How a nanobody's loops meet a Mor-domain helix surface

The target is a Mor transcription activator domain-containing protein from Bacillota, and the binder is a nanobody, a single antibody domain. Every structure and outcome described here is a computer prediction; none has been measured in a laboratory. Residues are numbered sequentially along each chain.

Target sequence: MNYINATKVLPKELINEIQQYITGDYLYIPVKNKRQPWGAKTGSKSLLMKRNQQIYTAFLAGTSIKKLAKQFFLSESSIRKILTSFEN

Starting nanobody: QVQLQESGGGLVQPGGSLRLSCAASGRISGMKRMSWFRQAPGKEREFVATALLYGDGQFYADSVQGRFTVSRDNAKNTVYLQMNSLKPEDTAVYYCAIAGDVTSDTPYYYWGQGTQVTVSS

Co-folded model of the target and the binder:
Amino acid sequence: MNYINATKVLPKELINEIQQYITGDYLYIPVKNKRQPWGAKTGSKSLLMKRNQQIYTAFLAGTSIKKLAKQFFLSESSIRKILTSFEN
Amino acid sequence: QVQLQESGGGLVQPGGSLRLSCAASGRISGMKRMSWFRQAPGKEREFVATALLYGDGQFYADSVQGRFTVSRDNAKNTVYLQMNSLKPEDTAVYYCAIAGDVTSDTPYYYWGQGTQVTVSS
Repeated sequence: MNYINATKVLPKELINEIQQYITGDYLYIPVKNKRQPWGAKTGSKSLLMKRNQQIYTAFLAGTSIKKLAKQFFLSESSIRKILTSFEN
Repeated sequence: QVQLQESGGGLVQPGGSLRLSCAASGRISGMKRMSWFRQAPGKEREFVATALLYGDGQFYADSVQGRFTVSRDNAKNTVYLQMNSLKPEDTAVYYCAIAGDVTSDTPYYYWGQGTQVTVSS
């Protein structure tokens, strides 16, 4: 099993977009073949969805975007993208 | 201007159920979510639940998760809060709120007048 540093293979702009969802961790990217990897309902999707739901729920309750960015170690722009993804 | 009208509040015994309604009218084009908040005497207003107006998203405060359910009727521009297994600590004025796109650092809500829910034996 091999891992590849994303900075060696992906453009910076795409890495920035990926970092909205996961940072400082390992990410499996499935092969393009018709054969799909198991675990479409794996825990990694659940963790990312739970984080974003926590962010959105805290915003709904009145927590500012600035505080959320600080609390979750994300940019304010990334927080805004997460919030709007739930409303579009 | 946006108008919100809550209804369905009342007195109920612990363990009972109530269903609140919030009907929206006026300038509601472009609104993205309808939310429920509550305020008990001497306390700050607290978030209860949200229904997204586009899509199927529902969001709840931890204190009501599993007991309360939001739903909507788009044809009537109405959102409902089904409250089951009510406890005395659920006693509060319940407010409906509506909001549009995220444009400010904190959410900007248009508020209804509120409806009283009292849970008492």

The nanobody sits on a target surface built from helices and a short loop, greasy around Tyr56, Phe59 and Leu60, with charges nearby. In CDR1, the binder's Lys32 and Arg33 reach the target's Glu87, Arg33 through a salt bridge. In CDR2, the binder's Thr50, Leu52 and Phe59 lie over the target's Tyr56, Leu60 and Phe86. In CDR3, the binder's Val102 and Pro107 press on the target's Phe59, while the side chain of Asp105 hydrogen-bonds to the target's backbone at Ile65 and Lys66. This is the first working design.

What happens if CDR3 takes two swaps at once, threonine 103 to serine and threonine 106 to leucine? The old Thr103 only grazes the target's Arg80, while Thr106 rests on its Ser64. The variant underperforms the working design in silico, which therefore stays. The model finds no reliable placement for either new side chain, so the contacts can't explain the result or say which swap matters.

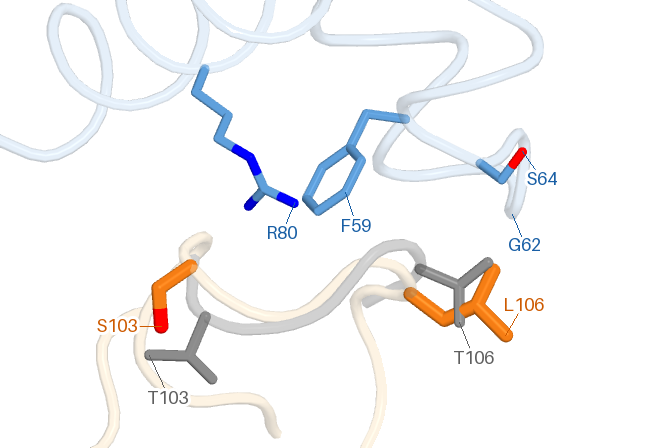
The binder's swaps threonine 103 to serine and threonine 106 to leucine, with old side chains in gray, new ones in orange, and the target's Phe59, Gly62, Ser64 and Arg80 in blue. These views use one predicted model apiece and draw its polar contacts as dashes; the text counts only contacts that most of the models share.

What if threonine 103 to serine is instead paired with alanine 99 to glycine? Ala99, also in CDR3, has no steady contact with the target. This variant comes out ahead in the prediction, and both swaps are carried forward. The backbone of Ser103 now hydrogen-bonds to the target's Arg80, and the binder's Tyr108 gains packing on Leu60 and a side-chain hydrogen bond to that residue's backbone. Some CDR1 contacts are lost. Smaller side chains may let the loop settle differently, but the pair can't be separated.

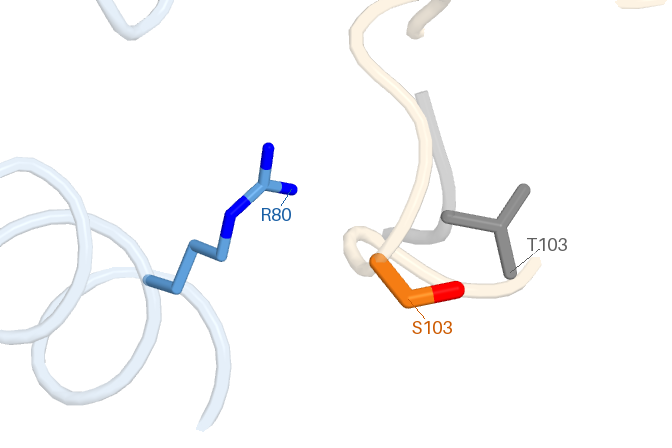
The binder's swap threonine 103 to serine, shown with the target's Arg80.

How much does the binder's Phe59 matter? One variant makes the swap phenylalanine 59 to glycine in CDR2, along with glycine 100 to serine in CDR3. Phe59 covers the target's Tyr56, Leu60 and Phe86; Gly100 merely brushes Glu87. The pair is predicted to weaken binding, and the working design is kept. Neither new residue is placed with confidence. Removing a large aromatic side chain is a plausible cause, though the second swap clouds the matter.

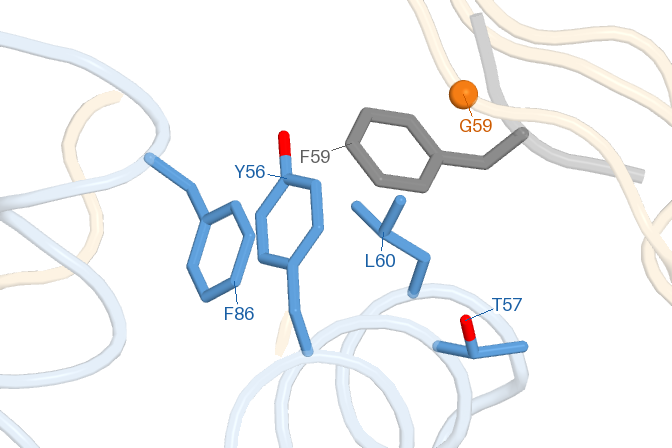
The binder's swap phenylalanine 59 to glycine, shown with the target's Tyr56, Thr57, Leu60 and Phe86.

Would a larger polar side chain help at the binder's position 104? The swap is serine 104 to asparagine, where the serine lightly touches the target's Phe59, Ile65 and Arg80. The prediction puts the variant level with the working design, which remains in place. Asn104 makes no steady contact. Nearby, the binder's Asp105 gains a salt bridge with Arg80 but loses its hydrogen bond to the backbone of Ile65, and Ser103 loses its bond to Arg80. These gains and losses may roughly cancel.

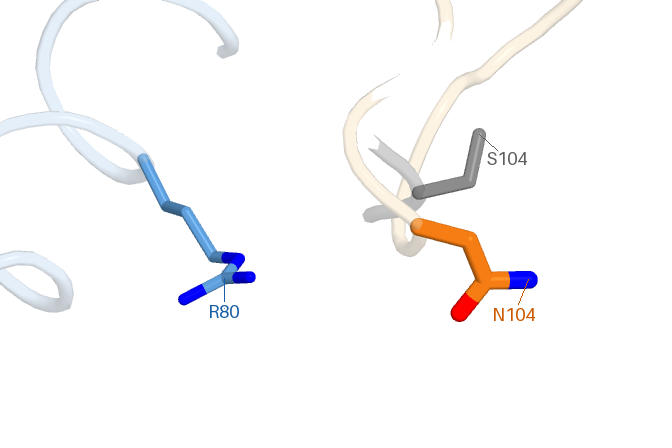
The binder's swap serine 104 to asparagine, shown with the target's Arg80.

Can new charges improve matters? This variant combines tyrosine 54 to arginine in CDR2 with serine 103 to aspartate in CDR3. Tyr54 has no steady contact, while the backbone of Ser103 hydrogen-bonds to the target's Arg80. The outcome is a near tie, and neither swap is adopted. Arg54 still finds no steady partner, and Asp103 keeps the same bond. That bond comes from the backbone, which probably explains why it survives a change of side chain.

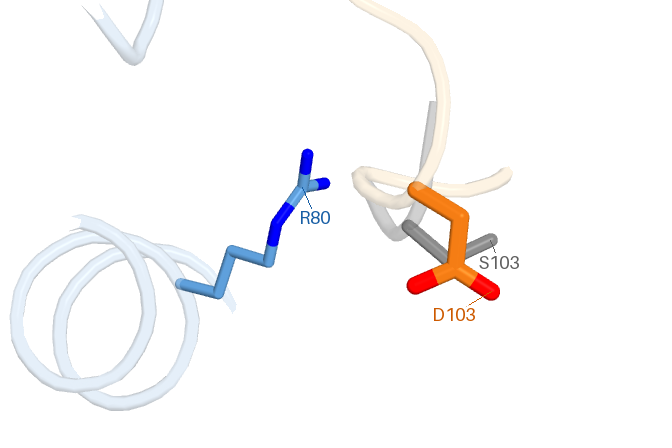
The binder's swap serine 103 to aspartate, shown with the target's Arg80.

What does the binder's Leu52 contribute? In the swap leucine 52 to alanine, a CDR2 side chain that packs against the target's Tyr56 is cut short. The variant comes out behind in the prediction, so leucine stays. Ala52 has no steady contact, and the neighboring Phe59 of the binder trades its contact with the target's Phe86 for one with Thr57. Alanine is probably too small to fill leucine's place.

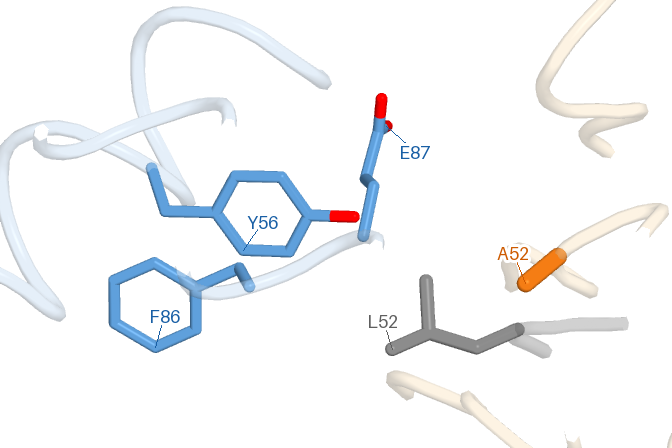
The binder's swap leucine 52 to alanine, shown with the target's Tyr56, Phe86 and Glu87.

If the binder's position 59 needs bulk, will any greasy side chain do? The swap phenylalanine 59 to leucine tests a smaller one without a ring, in place of a phenylalanine that lies on the target's Tyr56, Leu60 and Phe86. It underperforms in silico and is dropped. Leu59 still meets Leu60 and adds Thr57, but Tyr56 and Phe86 are lost. Greasiness alone seems insufficient here; the aromatic ring's size likely counts.

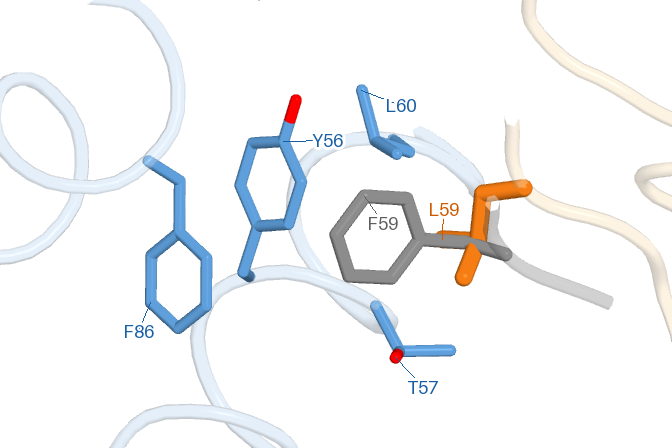
The binder's swap phenylalanine 59 to leucine, shown with the target's Tyr56, Thr57, Leu60 and Phe86.

Is the binder's Tyr108 as important as its contacts suggest? It packs on the target's Leu60 and hydrogen-bonds to that residue's backbone, and the swap is tyrosine 108 to asparagine. The predicted outcome is essentially unchanged, so the working design keeps its tyrosine. Asn108 has no steady contact, and the bond from Ser103 to Arg80 disappears. Yet the binder's Lys32 packs on Glu87 again, and Arg33 on Leu60, which may make up the difference.

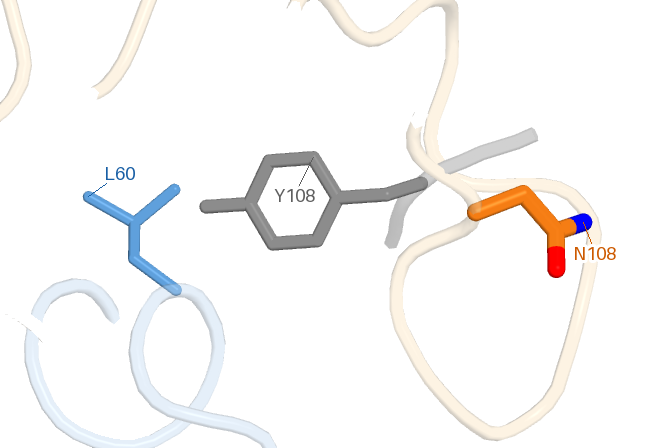
The binder's swap tyrosine 108 to asparagine, shown with the target's Leu60.

What if a charge is placed against the greasy patch? Pro107 in CDR3 packs on the target's Phe59, and the swap is proline 107 to aspartate. The variant is predicted to weaken binding by a wide margin, and proline stays. The model can't place Asp107 with any assurance. A negative charge is likely a poor match for an aromatic neighbor.

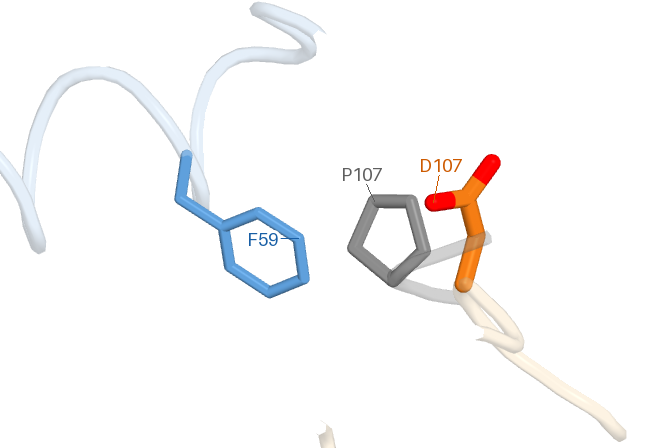
The binder's swap proline 107 to aspartate, shown with the target's Phe59.

Is the CDR1 salt bridge worth keeping? Arg33 of the binder pairs with the target's Glu87, and the swap is arginine 33 to threonine. The variant falls behind the working design in the prediction, so arginine remains. Thr33 only skims Tyr56, Leu60 and Glu87, and Asp105 also loses its hydrogen bond to the backbone of Ile65. Threonine carries no charge to answer Glu87, which probably accounts for part of the loss.

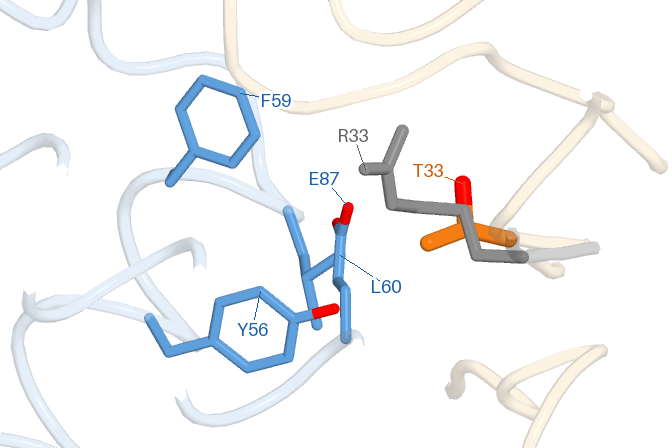
The binder's swap arginine 33 to threonine, shown with the target's Tyr56, Phe59, Leu60 and Glu87.

Does the hydroxyl of the binder's Ser104 do any work? The swap serine 104 to alanine removes it from a side chain that makes only slight contact with the target's Phe59, Ile65 and Arg80. The variant neither outperforms nor underperforms in silico, and serine is kept. Ala104 still lightly touches Ile65 and Arg80. The hydroxyl is apparently dispensable.

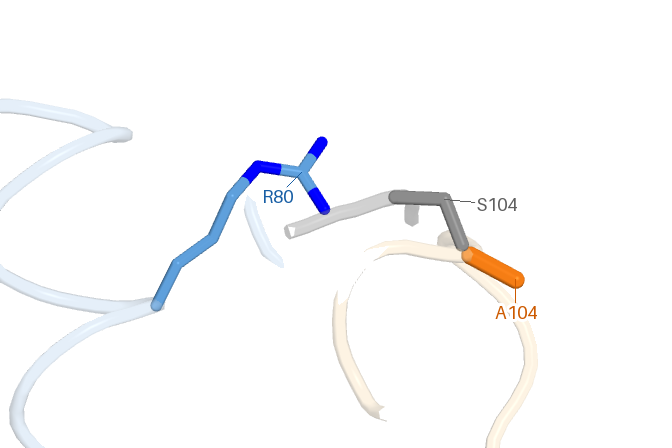
The binder's swap serine 104 to alanine, shown with the target's Arg80.

Could a longer greasy side chain improve on the binder's Pro107? The swap is proline 107 to methionine, again over the target's Phe59. It comes out behind in the prediction, and proline holds its place. Met107 actually touches more, meeting both Phe59 and Leu60. However, Asp105 loses its hydrogen bond to the backbone of Ile65, a cost that may outweigh the extra packing.

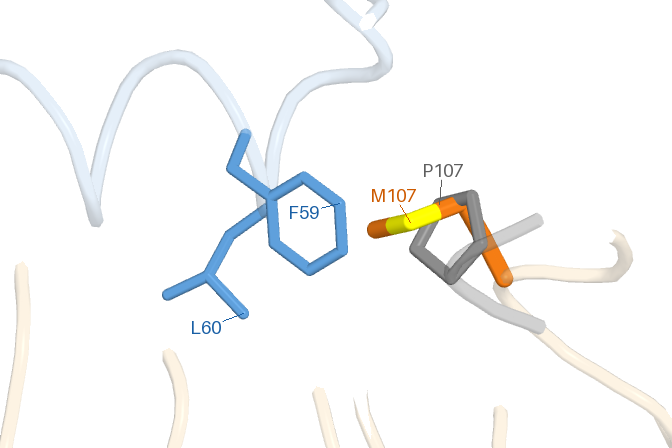
The binder's swap proline 107 to methionine, shown with the target's Phe59 and Leu60.

What about a larger aromatic at the binder's position 59? The swap phenylalanine 59 to tryptophan replaces a ring that covers the target's Tyr56, Leu60 and Phe86. The variant outperforms the working design in silico, and tryptophan is carried forward. Trp59 packs on Tyr56 and Leu60 but no longer on Phe86, so the contact list alone doesn't explain the gain. Tryptophan's broader aromatic surface may suit this patch.

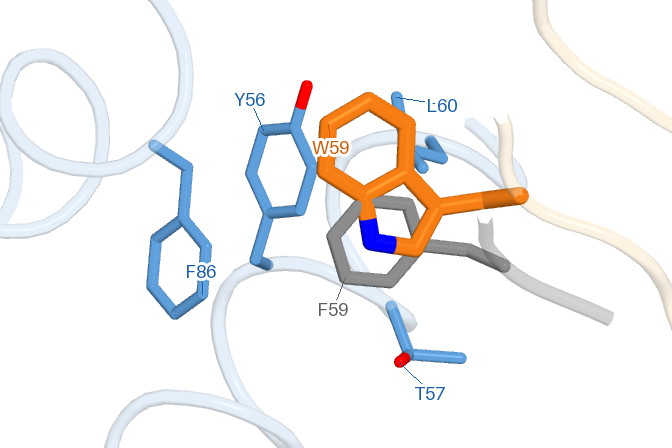
The binder's swap phenylalanine 59 to tryptophan, shown with the target's Tyr56, Thr57, Leu60 and Phe86.

How does threonine 106 to leucine behave on its own in this newer design? Thr106 now only grazes the target's Phe59. The swap is predicted to strengthen binding, and Leu106 joins the working design. It packs on the target's Ser64, perhaps because its larger greasy side chain offers more surface. The same swap was part of the first losing pair, so its value may depend on the surrounding sequence.

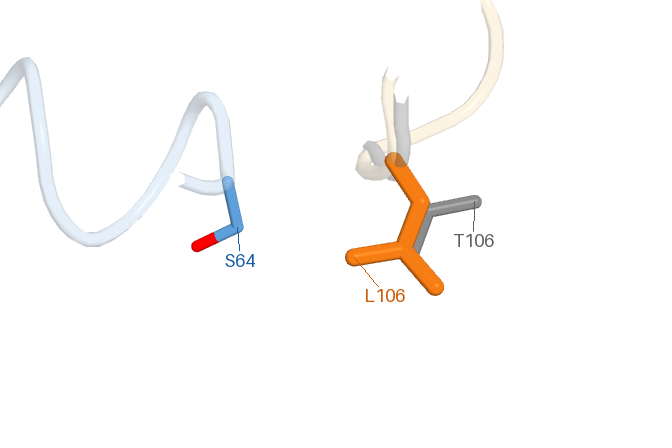
The binder's swap threonine 106 to leucine, shown with the target's Ser64.

Asparagine was tolerated at the binder's position 108, so what of its charged relative? The swap is tyrosine 108 to aspartate, again giving up packing on the target's Leu60 and a hydrogen bond to its backbone. This variant is far behind in the prediction, and tyrosine stays. No dependable position emerges for Asp108. Asparagine and aspartate are similar in size, so the negative charge is the likely problem.

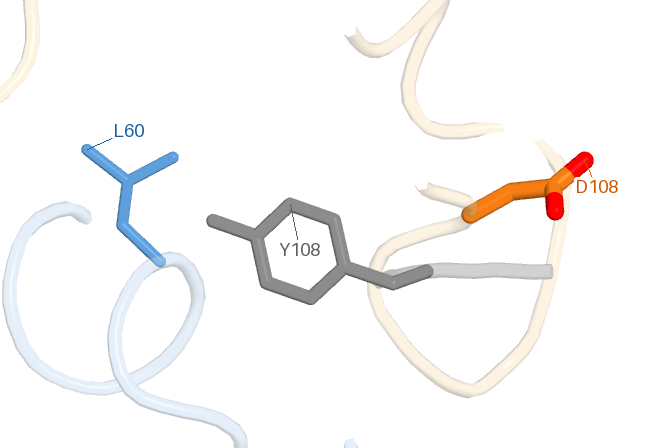
The binder's swap tyrosine 108 to aspartate, shown with the target's Leu60.

Does the binder's Thr50 need its hydroxyl? The swap threonine 50 to valine keeps a similar size at a CDR2 position that packs on the target's Leu60. The variant underperforms in silico, and threonine is retained. Val50 packs on Leu60 just as before, so the contacts don't reveal why. Losing a polar group is one possible factor.

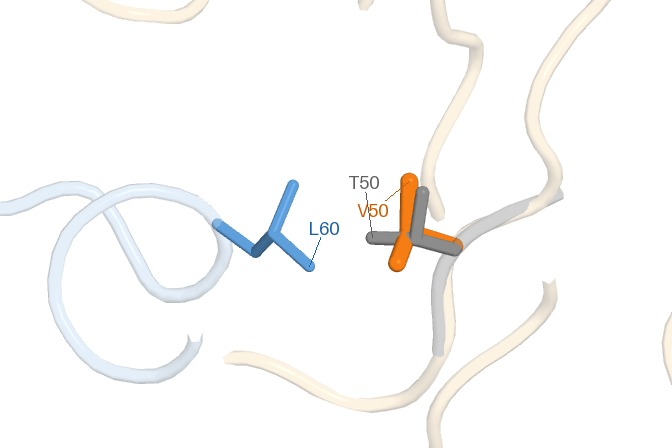
The binder's swap threonine 50 to valine, shown with the target's Leu60, the earlier binder laid onto the new pose.

The best design overall therefore carries four swaps from the start: tryptophan 59, glycine 99, serine 103 and leucine 106. It is predicted to bind far better than the starting nanobody, though the model is only moderately confident in its interface.

Final nanobody: QVQLQESGGGLVQPGGSLRLSCAASGRISGMKRMSWFRQAPGKEREFVATALLYGDGQWYADSVQGRFTVSRDNAKNTVYLQMNSLKPEDTAVYYCAIGGDVSSDLPYYYWGQGTQVTVSS

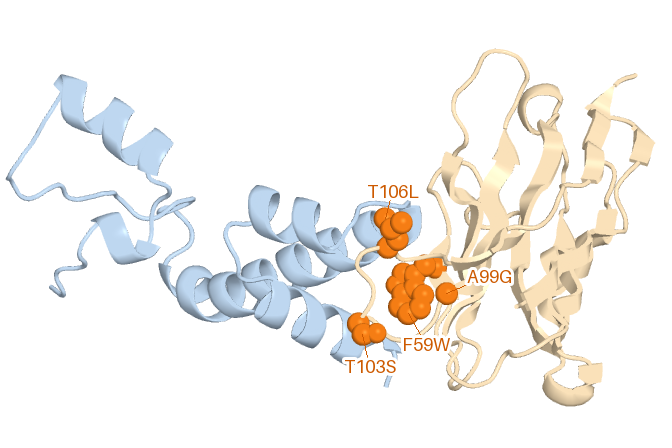
The whole final complex, with the target in pale blue, the binder in pale orange, and the side chains that differ from the start as orange spheres.

What does this target want from a binder? The predictions favor a broad aromatic at binder position 59, over the target's Tyr56 and Leu60: tryptophan beats phenylalanine, and leucine falls short. They favor leucine over alanine at 52, and threonine over valine at 50. Position 33 wants a positive charge for the target's Glu87. Position 107 favors proline against the target's Phe59; methionine loses ground, and aspartate loses far more. Position 108 accepts tyrosine or asparagine but not aspartate.

At 106, leucine helps in the later design, with its effect elsewhere uncertain. Serine 103 and glycine 99 help as a pair, their separate shares unknown, and position 104 tolerates small changes. Asp105 was never swapped, but its hydrogen bonds to the target's backbone at Ile65 and Lys66 persist in the final model and seem worth preserving. Above all, the predictions advise against negative charge at 107 and 108, beside the greasy patch of Phe59 and Leu60.